# Fitting a helical minibinder to a PRC-barrel protein

The surface this binder covers, on a PRC-barrel domain-containing protein from Bacillales, is built mostly from β-strands and their neighbouring loops. It mixes exposed hydrophobic side chains with polar and charged ones. The binder, 69 residues long, lays two helices against it.

Target sequence: MRSSQDVLGLPIVAVSSGKQLGIVRDLLFDDRQRLFGLLVESKSWIKRRRYIPREHIVSFGPDAVTVDSEDAVETLEETYDEVVGVCSGKHKLKGLPVLTVTGSELGRLENVYFLEEMGTLIGYELTDGFLTDLKEGRKTLHPAERLTWGDDALIVPGDVTPESTPVSDRK

Starting binder: QPPLSREEMEALLEEMLARYRALQRALANAPDDSPKAAELREELEELIEEFAALAWRYFILERRAERRQ

Here is the predicted structure of the unmutated complex.
């Protein structure tokens, strides 16, 4: 299990050559909330987005993400509007308020937890702001049903009991 | 019915991961639109849900142990 925070910014290295192909800019999830791939960091003047499809990922290492070959990099075209980024894109998850079905705000999304090999989201880490997080820790959710990923909010179906986690030891 | 130990959770997670890999191999060999492929996808979904629940309990126990130190 990894957090999105721990994977963002890692180098992407091809196991066939040892060549660095780029840096992880974001994690991409499909409409079933399954890992779609990795967005590769690009300069702002480069219009075509590059990504690594999930099937080419060998391992999410502590210091690098490894991929099978240099050919693992593809162009992310029309399908980008159908995929959701954690920290980038039109429908990014980070910073969205997390609401119960009764309209209570639990916090704002800061991080997601996912299963590396199975490629599924299993948890959400929320923030209530820097000072509150330091004093009380952050809330984490493992909902029994998928959250609704809306344009303006994440909706928790039914009652979920948040867990509190310390900010300083999140690895 | 005592709660699972940390080591018992780790062993179960490893067993479930091995089963996941076996189901993925079986799915790769099944015809895409076959009833067999549909059964394997359903088994994979159930296994993923069971694995995720246990993995999350393990993660929370690890975070609680760190907090107490």
């Amino acid at each position: 299990m990894r957090s999105s925070q721990d994977v963002l910014g890692l180098p992407i290295v091809a196991v066939s050559s040892g060549k660095q192909l780029g840096i992880v800019r974001d994690l991409l999830f499909d409409d079933r909330q399954r890992l779609f791939g990795l967005l590769v960091e690009s300069k702002s003047w480069i219009k075509r987005r590059r990504y690594i499809p999930r099937e080419h990922i060998v391992s999410f290492g502590p210091d690098a993400v490894t991929v099978d070959s240099e050919d693992a990099v593809e162009t992310l075209e029309e399908t980008y509007d159908e995929v959701v980024g954690v920290c980038s894109g039109k429908h990014k998850l980070k910073g969205l308020p997390v609401l119960t079905v009764t309209g209570s705000e639990l916090g704002r999304l800061e991080n997601v937890y996912f299963l590396e090999e199975m490629g599924t989201l299993i948890g959400y880490e929320l923030t209530d702001g820097f000072l509150t997080d330091l004093k009380e820790g952050r809330k984490t959710l493992h909902p029994a049903e998928r959250l609704t990923w809306g344009d303006d909010a994440l909706i928790v179906p039914g009652d979920v009991t948040p867990e509190s986690t310390p900010v300083s030891d999140r690895k | 019915q005592p709660p699972l130990s940390r080591e018992e959770m780790e062993a179960l997670l490893e067993e479930m991961l091995a089963r996941y890999r076996a189901l993925q191999r079986a799915l790769a060999n099944a015809p895409d639109d076959s009833p067999k492929a549909a059964e394997l996808r359903e088994e994979l979904e159930e296994l993923i849900e069971e694995f995720a629940a246990l993995a999350w309990r393990y993660f929370i126990l690890e975070r609680r142990a760190e907090r107490r130190q």

From the binder's first helix, L17, Y20 and R21 meet the target loop carrying E117 and M118. Its second helix runs from target R34, across L115 and I122, past Y113 and H142, and out to P166. All structures and effects on binding described here are computed, not measured.

## 1. F59M

Binder F59, on the second helix, rests against target M1 and Y113. With methionine in its place, predicted affinity rises, and this mutant becomes the best design so far.

M59 keeps both partners. Binder W56 trades target M1 for L141, while binder R57 and R63 gain salt bridges to target E163 and E125, respectively. A slimmer, flexible side chain may let the helix settle more comfortably.

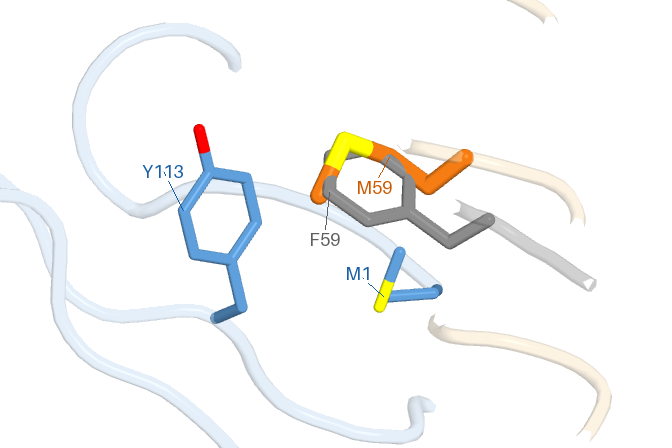
F59M beside target M1 and Y113, with the old side chain in gray, the new one in orange and target residues in blue. Dashes in these pictures mark polar contacts in a single prediction; the description keeps to bonds found in a majority of the models.

## 2. M59Y

This mutation puts a ring back where binder M59 touches target M1 and Y113. The predicted effect is negative, so methionine stays.

Y59 reaches the same residues, but binder R57 loses its salt bridge and R21 no longer packs against target E117. Both aromatics do worse than methionine here, which suggests that a rigid ring fits awkwardly.

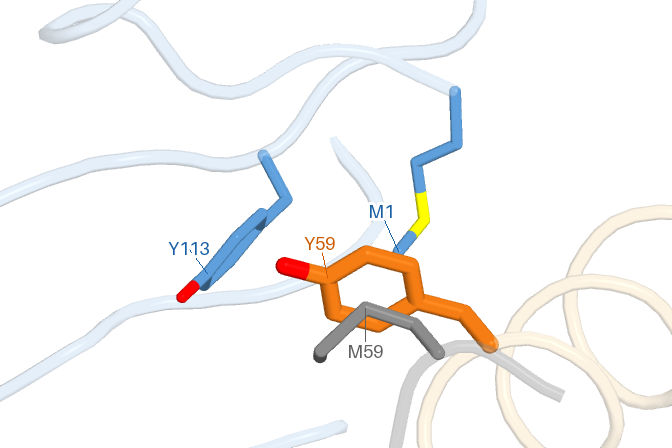
M59Y with target M1 and Y113.

## 3. A53T

Binder A53, on the second helix, only grazes target H142. Threonine leaves predicted affinity about the same and is not kept. It makes the same glancing contact, and the salt bridge from binder R57 to target E163 disappears at no evident cost.

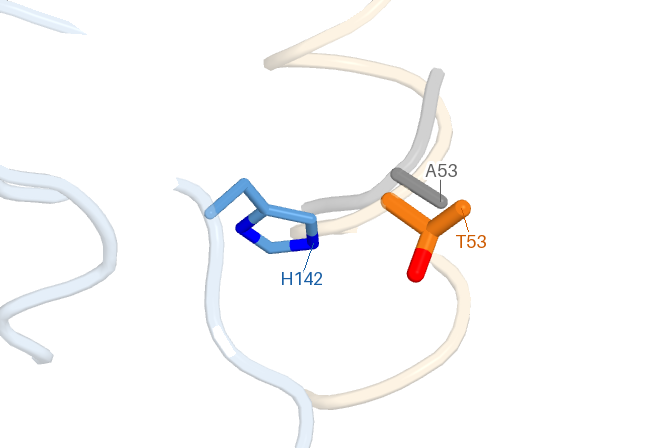
A53T next to target H142.

## 4. Y20W+W56F+R63A

Binder Y20 lies against target E117 and M118, and W56 spreads over target Y113, I122, G123 and T140 through H142. Binder R63 hydrogen-bonds to target Y113, pairs with E125 and touches S168. Together, the three mutations have a neutral predicted effect and are not carried forward.

W20 keeps the loop contacts, F56 gives up target Y113 and I122 but adds E163, and A63 touches only target T165. Binder L17, I48 and A52 also lose some packing. Either each change is tolerated, or gains and losses cancel.

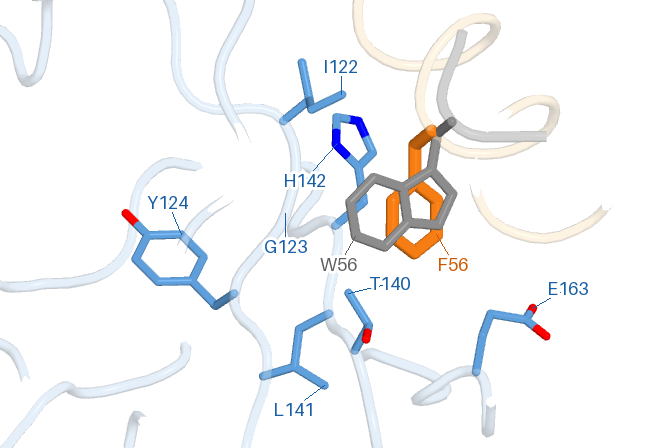
W56F among target I122, G123, Y124, T140, L141, H142 and E163.

## 5. W56Q

Glutamine replaces binder W56, whose indole covers target Y113, I122, G123 and T140 through H142. Predicted affinity falls sharply, and tryptophan is retained.

The mutant cannot be placed reliably on the target, so there are no new contacts to read. A polar amide is probably a poor substitute for a broad ring lying across these strands.

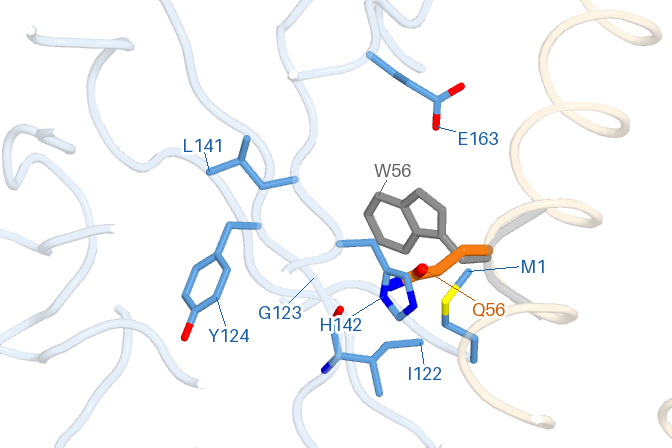
W56Q laid onto the earlier design's pose, with target M1, I122, G123, Y124, L141, H142 and E163.

## 6. F51W+A53L+W56N

Binder F51 sits on target L115 and M118, A53 skims target H142, and W56 occupies the patch around target G123. The predicted effect of this combination is strongly negative, and it is dropped.

Again no dependable binding mode emerges. By analogy with glutamine, asparagine at 56 is the likeliest cause, though the larger ring at 51 could contribute.

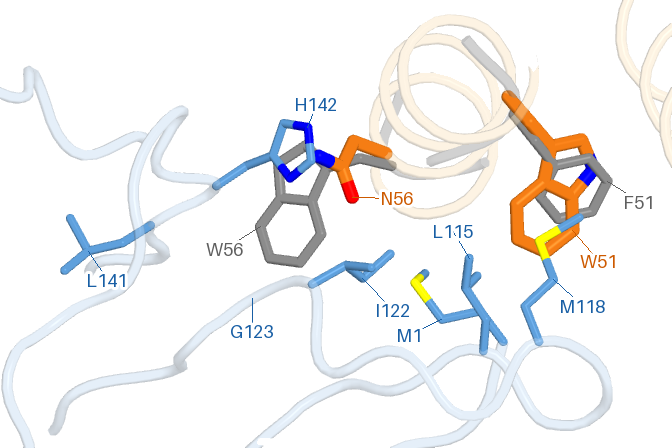
W56N and F51W laid onto the earlier design's pose, with target M1, L115, M118, I122, G123, L141 and H142.

## 7. R21N+A53Y+R67W

Binder R21 forms a salt bridge with target E117, A53 lies at the edge of target H142, and R67 leans on target P166. Predicted affinity falls a long way, leaving the best design so far unchanged.

Neither N21 nor W67 holds a lasting contact, and Y53 hardly reaches H142. Binder W56 slips off target Y113, I122 and G123 and onto E163, while binder E45 gains a salt bridge to target R34. Losing arginine contacts on both helices may unsettle the pose, but no single mutation can be blamed.

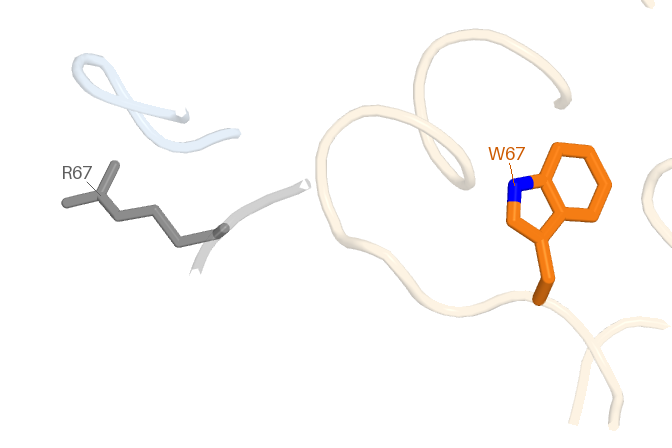
R67W with the old binder laid onto the new pose, and no target residue close enough to draw.

## 8. E15R+E49H+W56F

Binder E15 and E49, on the first and second helices, have no stable target partners, whereas W56 spans the strands from target Y113 to H142. The predicted effect is positive, and all three mutations enter the best design so far.

R15 and H49 stay clear of the target, and F56 covers target G123, T140, L141, H142 and E163. Binder E45 now pairs with target R34 and Y58 reaches target M1, although binder L17 and A52 lose packing. The smaller ring may reseat the helix, or removing two negative charges may suit an acidic target. W56F was also part of a neutral combination, so it cannot take the credit alone.

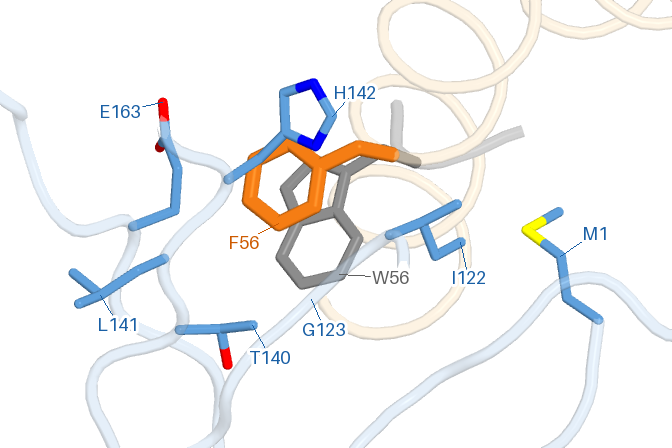
W56F with target M1, I122, G123, T140, L141, H142 and E163.

## 9. F51A

Binder F51 presses its ring against target L115 and M118. When it is cut back to alanine, predicted affinity rises, and the mutation is kept.

A51 touches only M118, and binder F56 leaves target G123. On the first helix, however, L17 regains target E117, and Y20 forms hydrogen bonds to target R54 and the backbone of E117. The bulky ring may have been holding that helix away from the target loop.

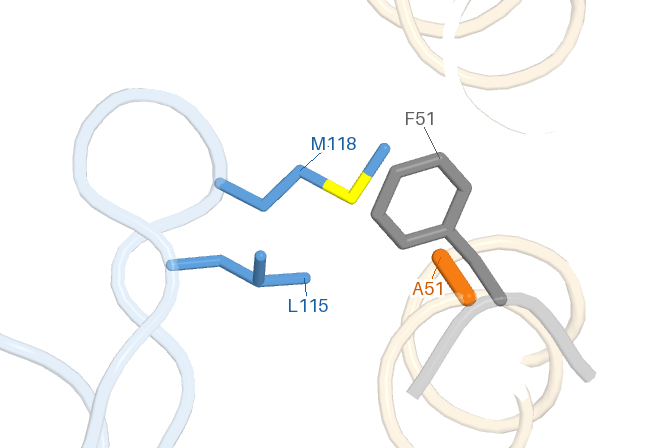
F51A beside target L115 and M118.

## 10. Y20F

This mutation removes the hydroxyl from binder Y20, which hydrogen-bonds to target R54 and the E117 backbone. Predicted affinity holds steady, and tyrosine stays. F20 loses both bonds but still lies against target E117 and M118, so those bonds probably do not explain the gain from F51A.

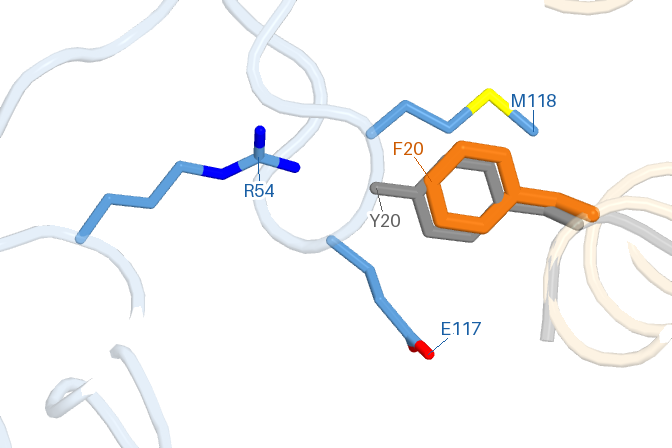
Y20F with target R54, E117 and M118.

## 11. A53L

Leucine lengthens binder A53, which just brushes target H142. The predicted effect is neutral, and the mutation is not adopted. L53 does pack against the histidine, but a contact at the rim of the interface seems to add little.

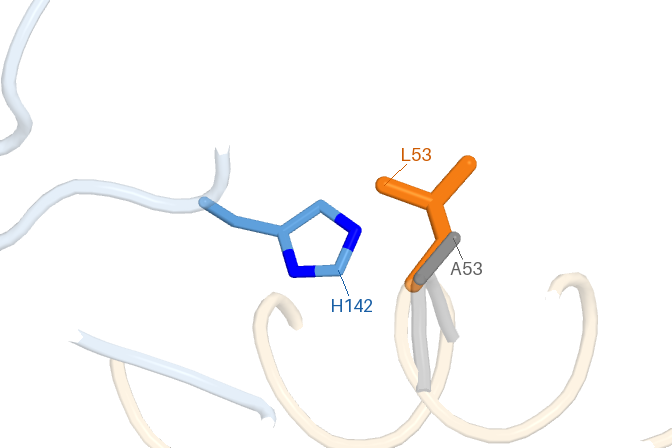
A53L next to target H142.

## 12. F56D

Aspartate takes the place of binder F56, which rests on target T140, L141, H142 and E163. Predicted affinity falls steeply, so phenylalanine remains.

No reliable pose is found. The mutation removes the ring and would put a negative charge near target E163. As with the amides, a small polar group seems unable to fill this site.

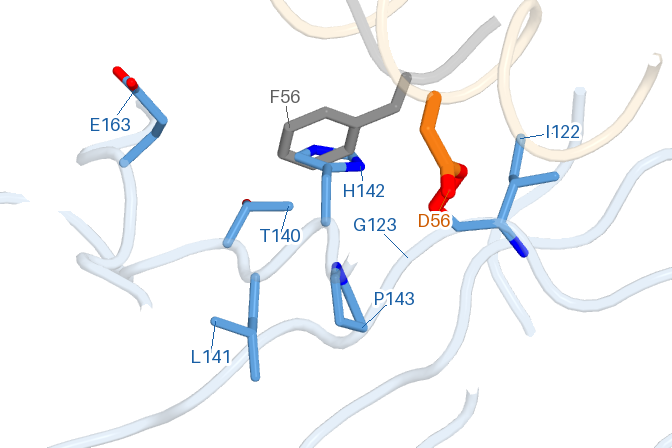
F56D with target I122, G123, T140, L141, H142, P143 and E163.

## 13. I48M+A52V+R67F

Binder I48 contacts target R34, M118 and T120, and R67 touches target P166. Binder A52 sits just above target L115, T120, L121, I122 and H142. For this mutant the predicted effect is negative, and none of it is kept.

M48 retains its partners, V52 meets target I122 and P143, and F67 loses its hold on the target. Binder L17 and I60 gain contacts, while Y20 loses its backbone hydrogen bond. Valine may crowd a tight spot, or R67 may be missed; this mutant cannot separate the causes.

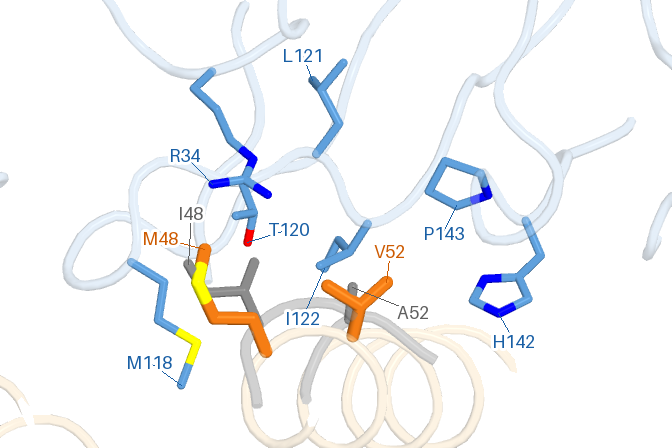
A52V and I48M with target R34, M118, T120, L121, I122, H142 and P143.

## 14. A26Q

Binder A26, on the first helix, makes no persistent contact with the target. With glutamine there, predicted affinity is essentially unchanged, and alanine stays. The longer side chain finds no partner either.

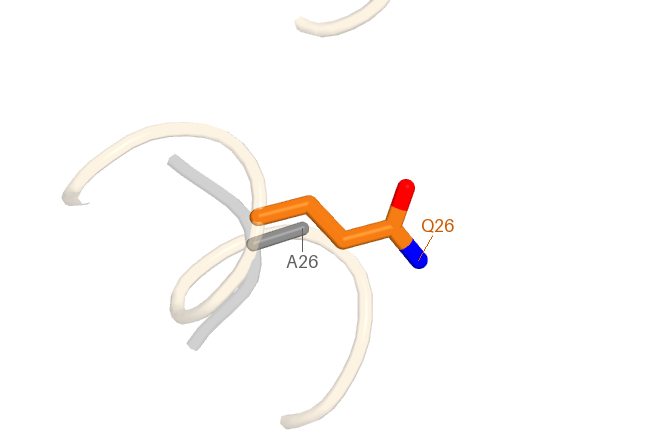
A26Q, with no target residue near enough to draw.

## 15. Y20H

Histidine replaces binder Y20, which lies on target E117 and M118 and hydrogen-bonds to R54 and the E117 backbone. There is no clear change in predicted affinity, and the mutant is set aside.

H20 keeps only the contact with M118, which binder L17 now also touches. The position appears to accept quite different rings.

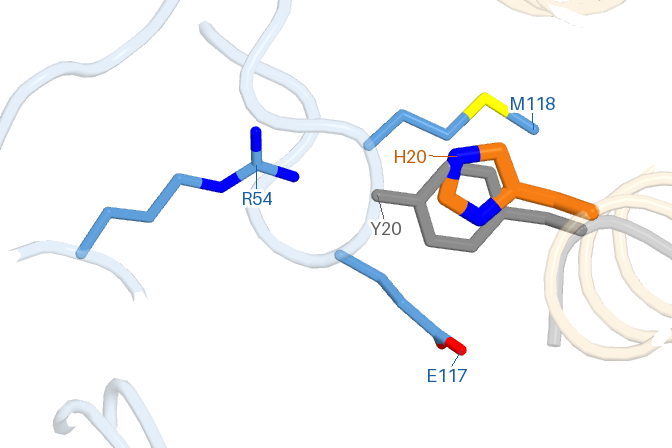
Y20H with target R54, E117 and M118.

## 16. P2N+R6V+A53T

Binder P2, in the N-terminal loop, and R6, on the first helix, lie outside the interface, while A53 grazes target H142. The predicted effect is neutral, so the best design so far stands.

N2 and V6 remain unengaged. T53 now packs against H142 and hydrogen-bonds to it, perhaps gaining no more than it gives up in bonds to water.

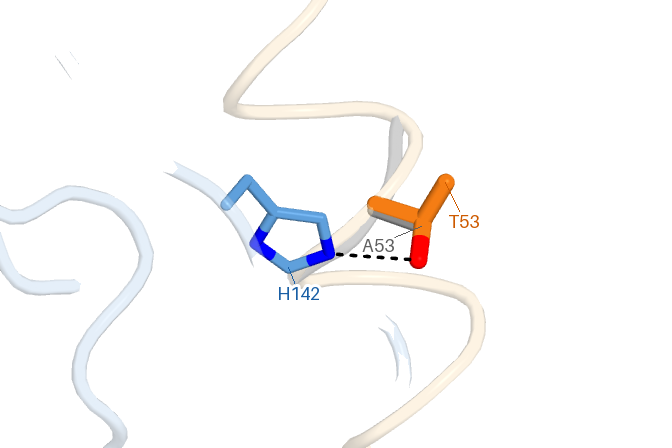
A53T beside target H142.

## 17. A53G

Glycine removes the methyl group with which binder A53 skims target H142. Predicted affinity stays level, and the mutation is not retained. G53 remains marginally in touch, and any cost of glycine to the helix does not show here.

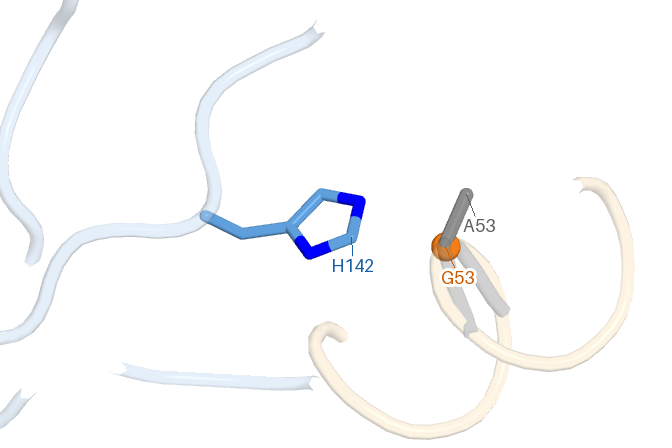
A53G next to target H142.

## 18. Y20F+A26Q+E50D

Binder Y20 engages target R54, E117 and M118, whereas A26 and the second helix's E50 have no regular partners. This combination is neutral in its predicted effect and is not adopted.

F20 keeps the packing without the hydrogen bonds, and Q26 and D50 stay out of the interface, consistent with the single mutants at 20 and 26.

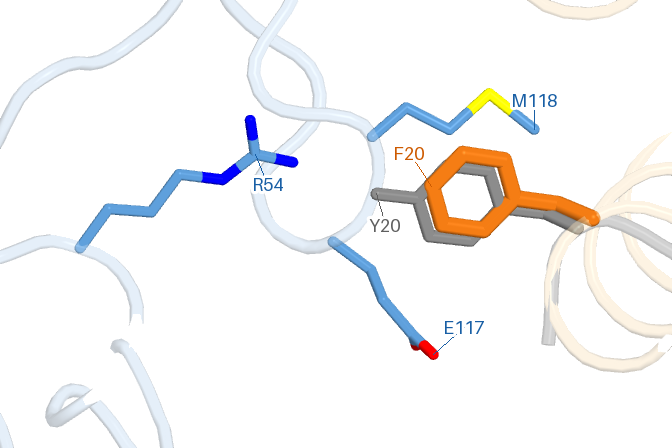
Y20F beside target R54, E117 and M118.

## What the predictions favor

The best design overall is mutant 9, which carries E15R+E49H+F51A+W56F+F59M. Its predicted affinity is far above that of the starting binder, and its interface is modelled with confidence.

Final binder: QPPLSREEMEALLERMLARYRALQRALANAPDDSPKAAELREELEELIHEAAALAFRYMILERRAERRQ

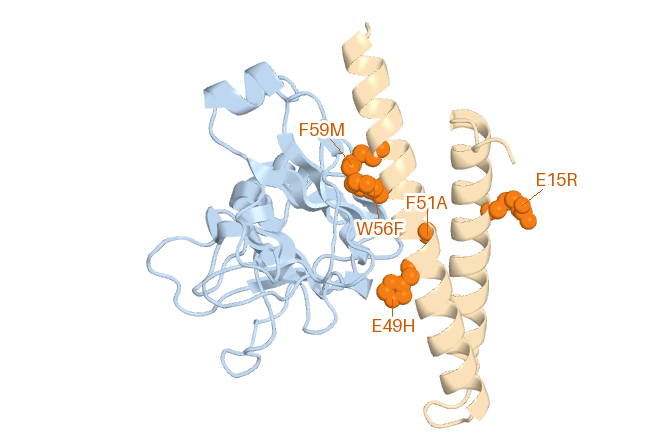
The whole final complex, with the target in pale blue, the binder in pale orange and side chains that differ from the start as orange spheres.

Above all, the predictions favor an aromatic ring at binder position 56, over target T140 through H142. Tryptophan and phenylalanine both serve. Nearby, less bulk is preferred: methionine at 59 against target M1 and Y113, and alanine at 51 against target M118. Binder position 20 accepts every ring tried, with or without hydrogen bonds, and 53 tolerates glycine, threonine or leucine without benefit.

In the final model, binder R21 pairs with target E117, E45 with target R32 and R34, and R64 with target E163. Keeping binder R21, I48, A52 and R67 looks prudent, though the evidence comes only from combined mutations. The predictions argue against aromatic bulk at 51 and 59 and, most strongly, against a small polar or acidic side chain at 56.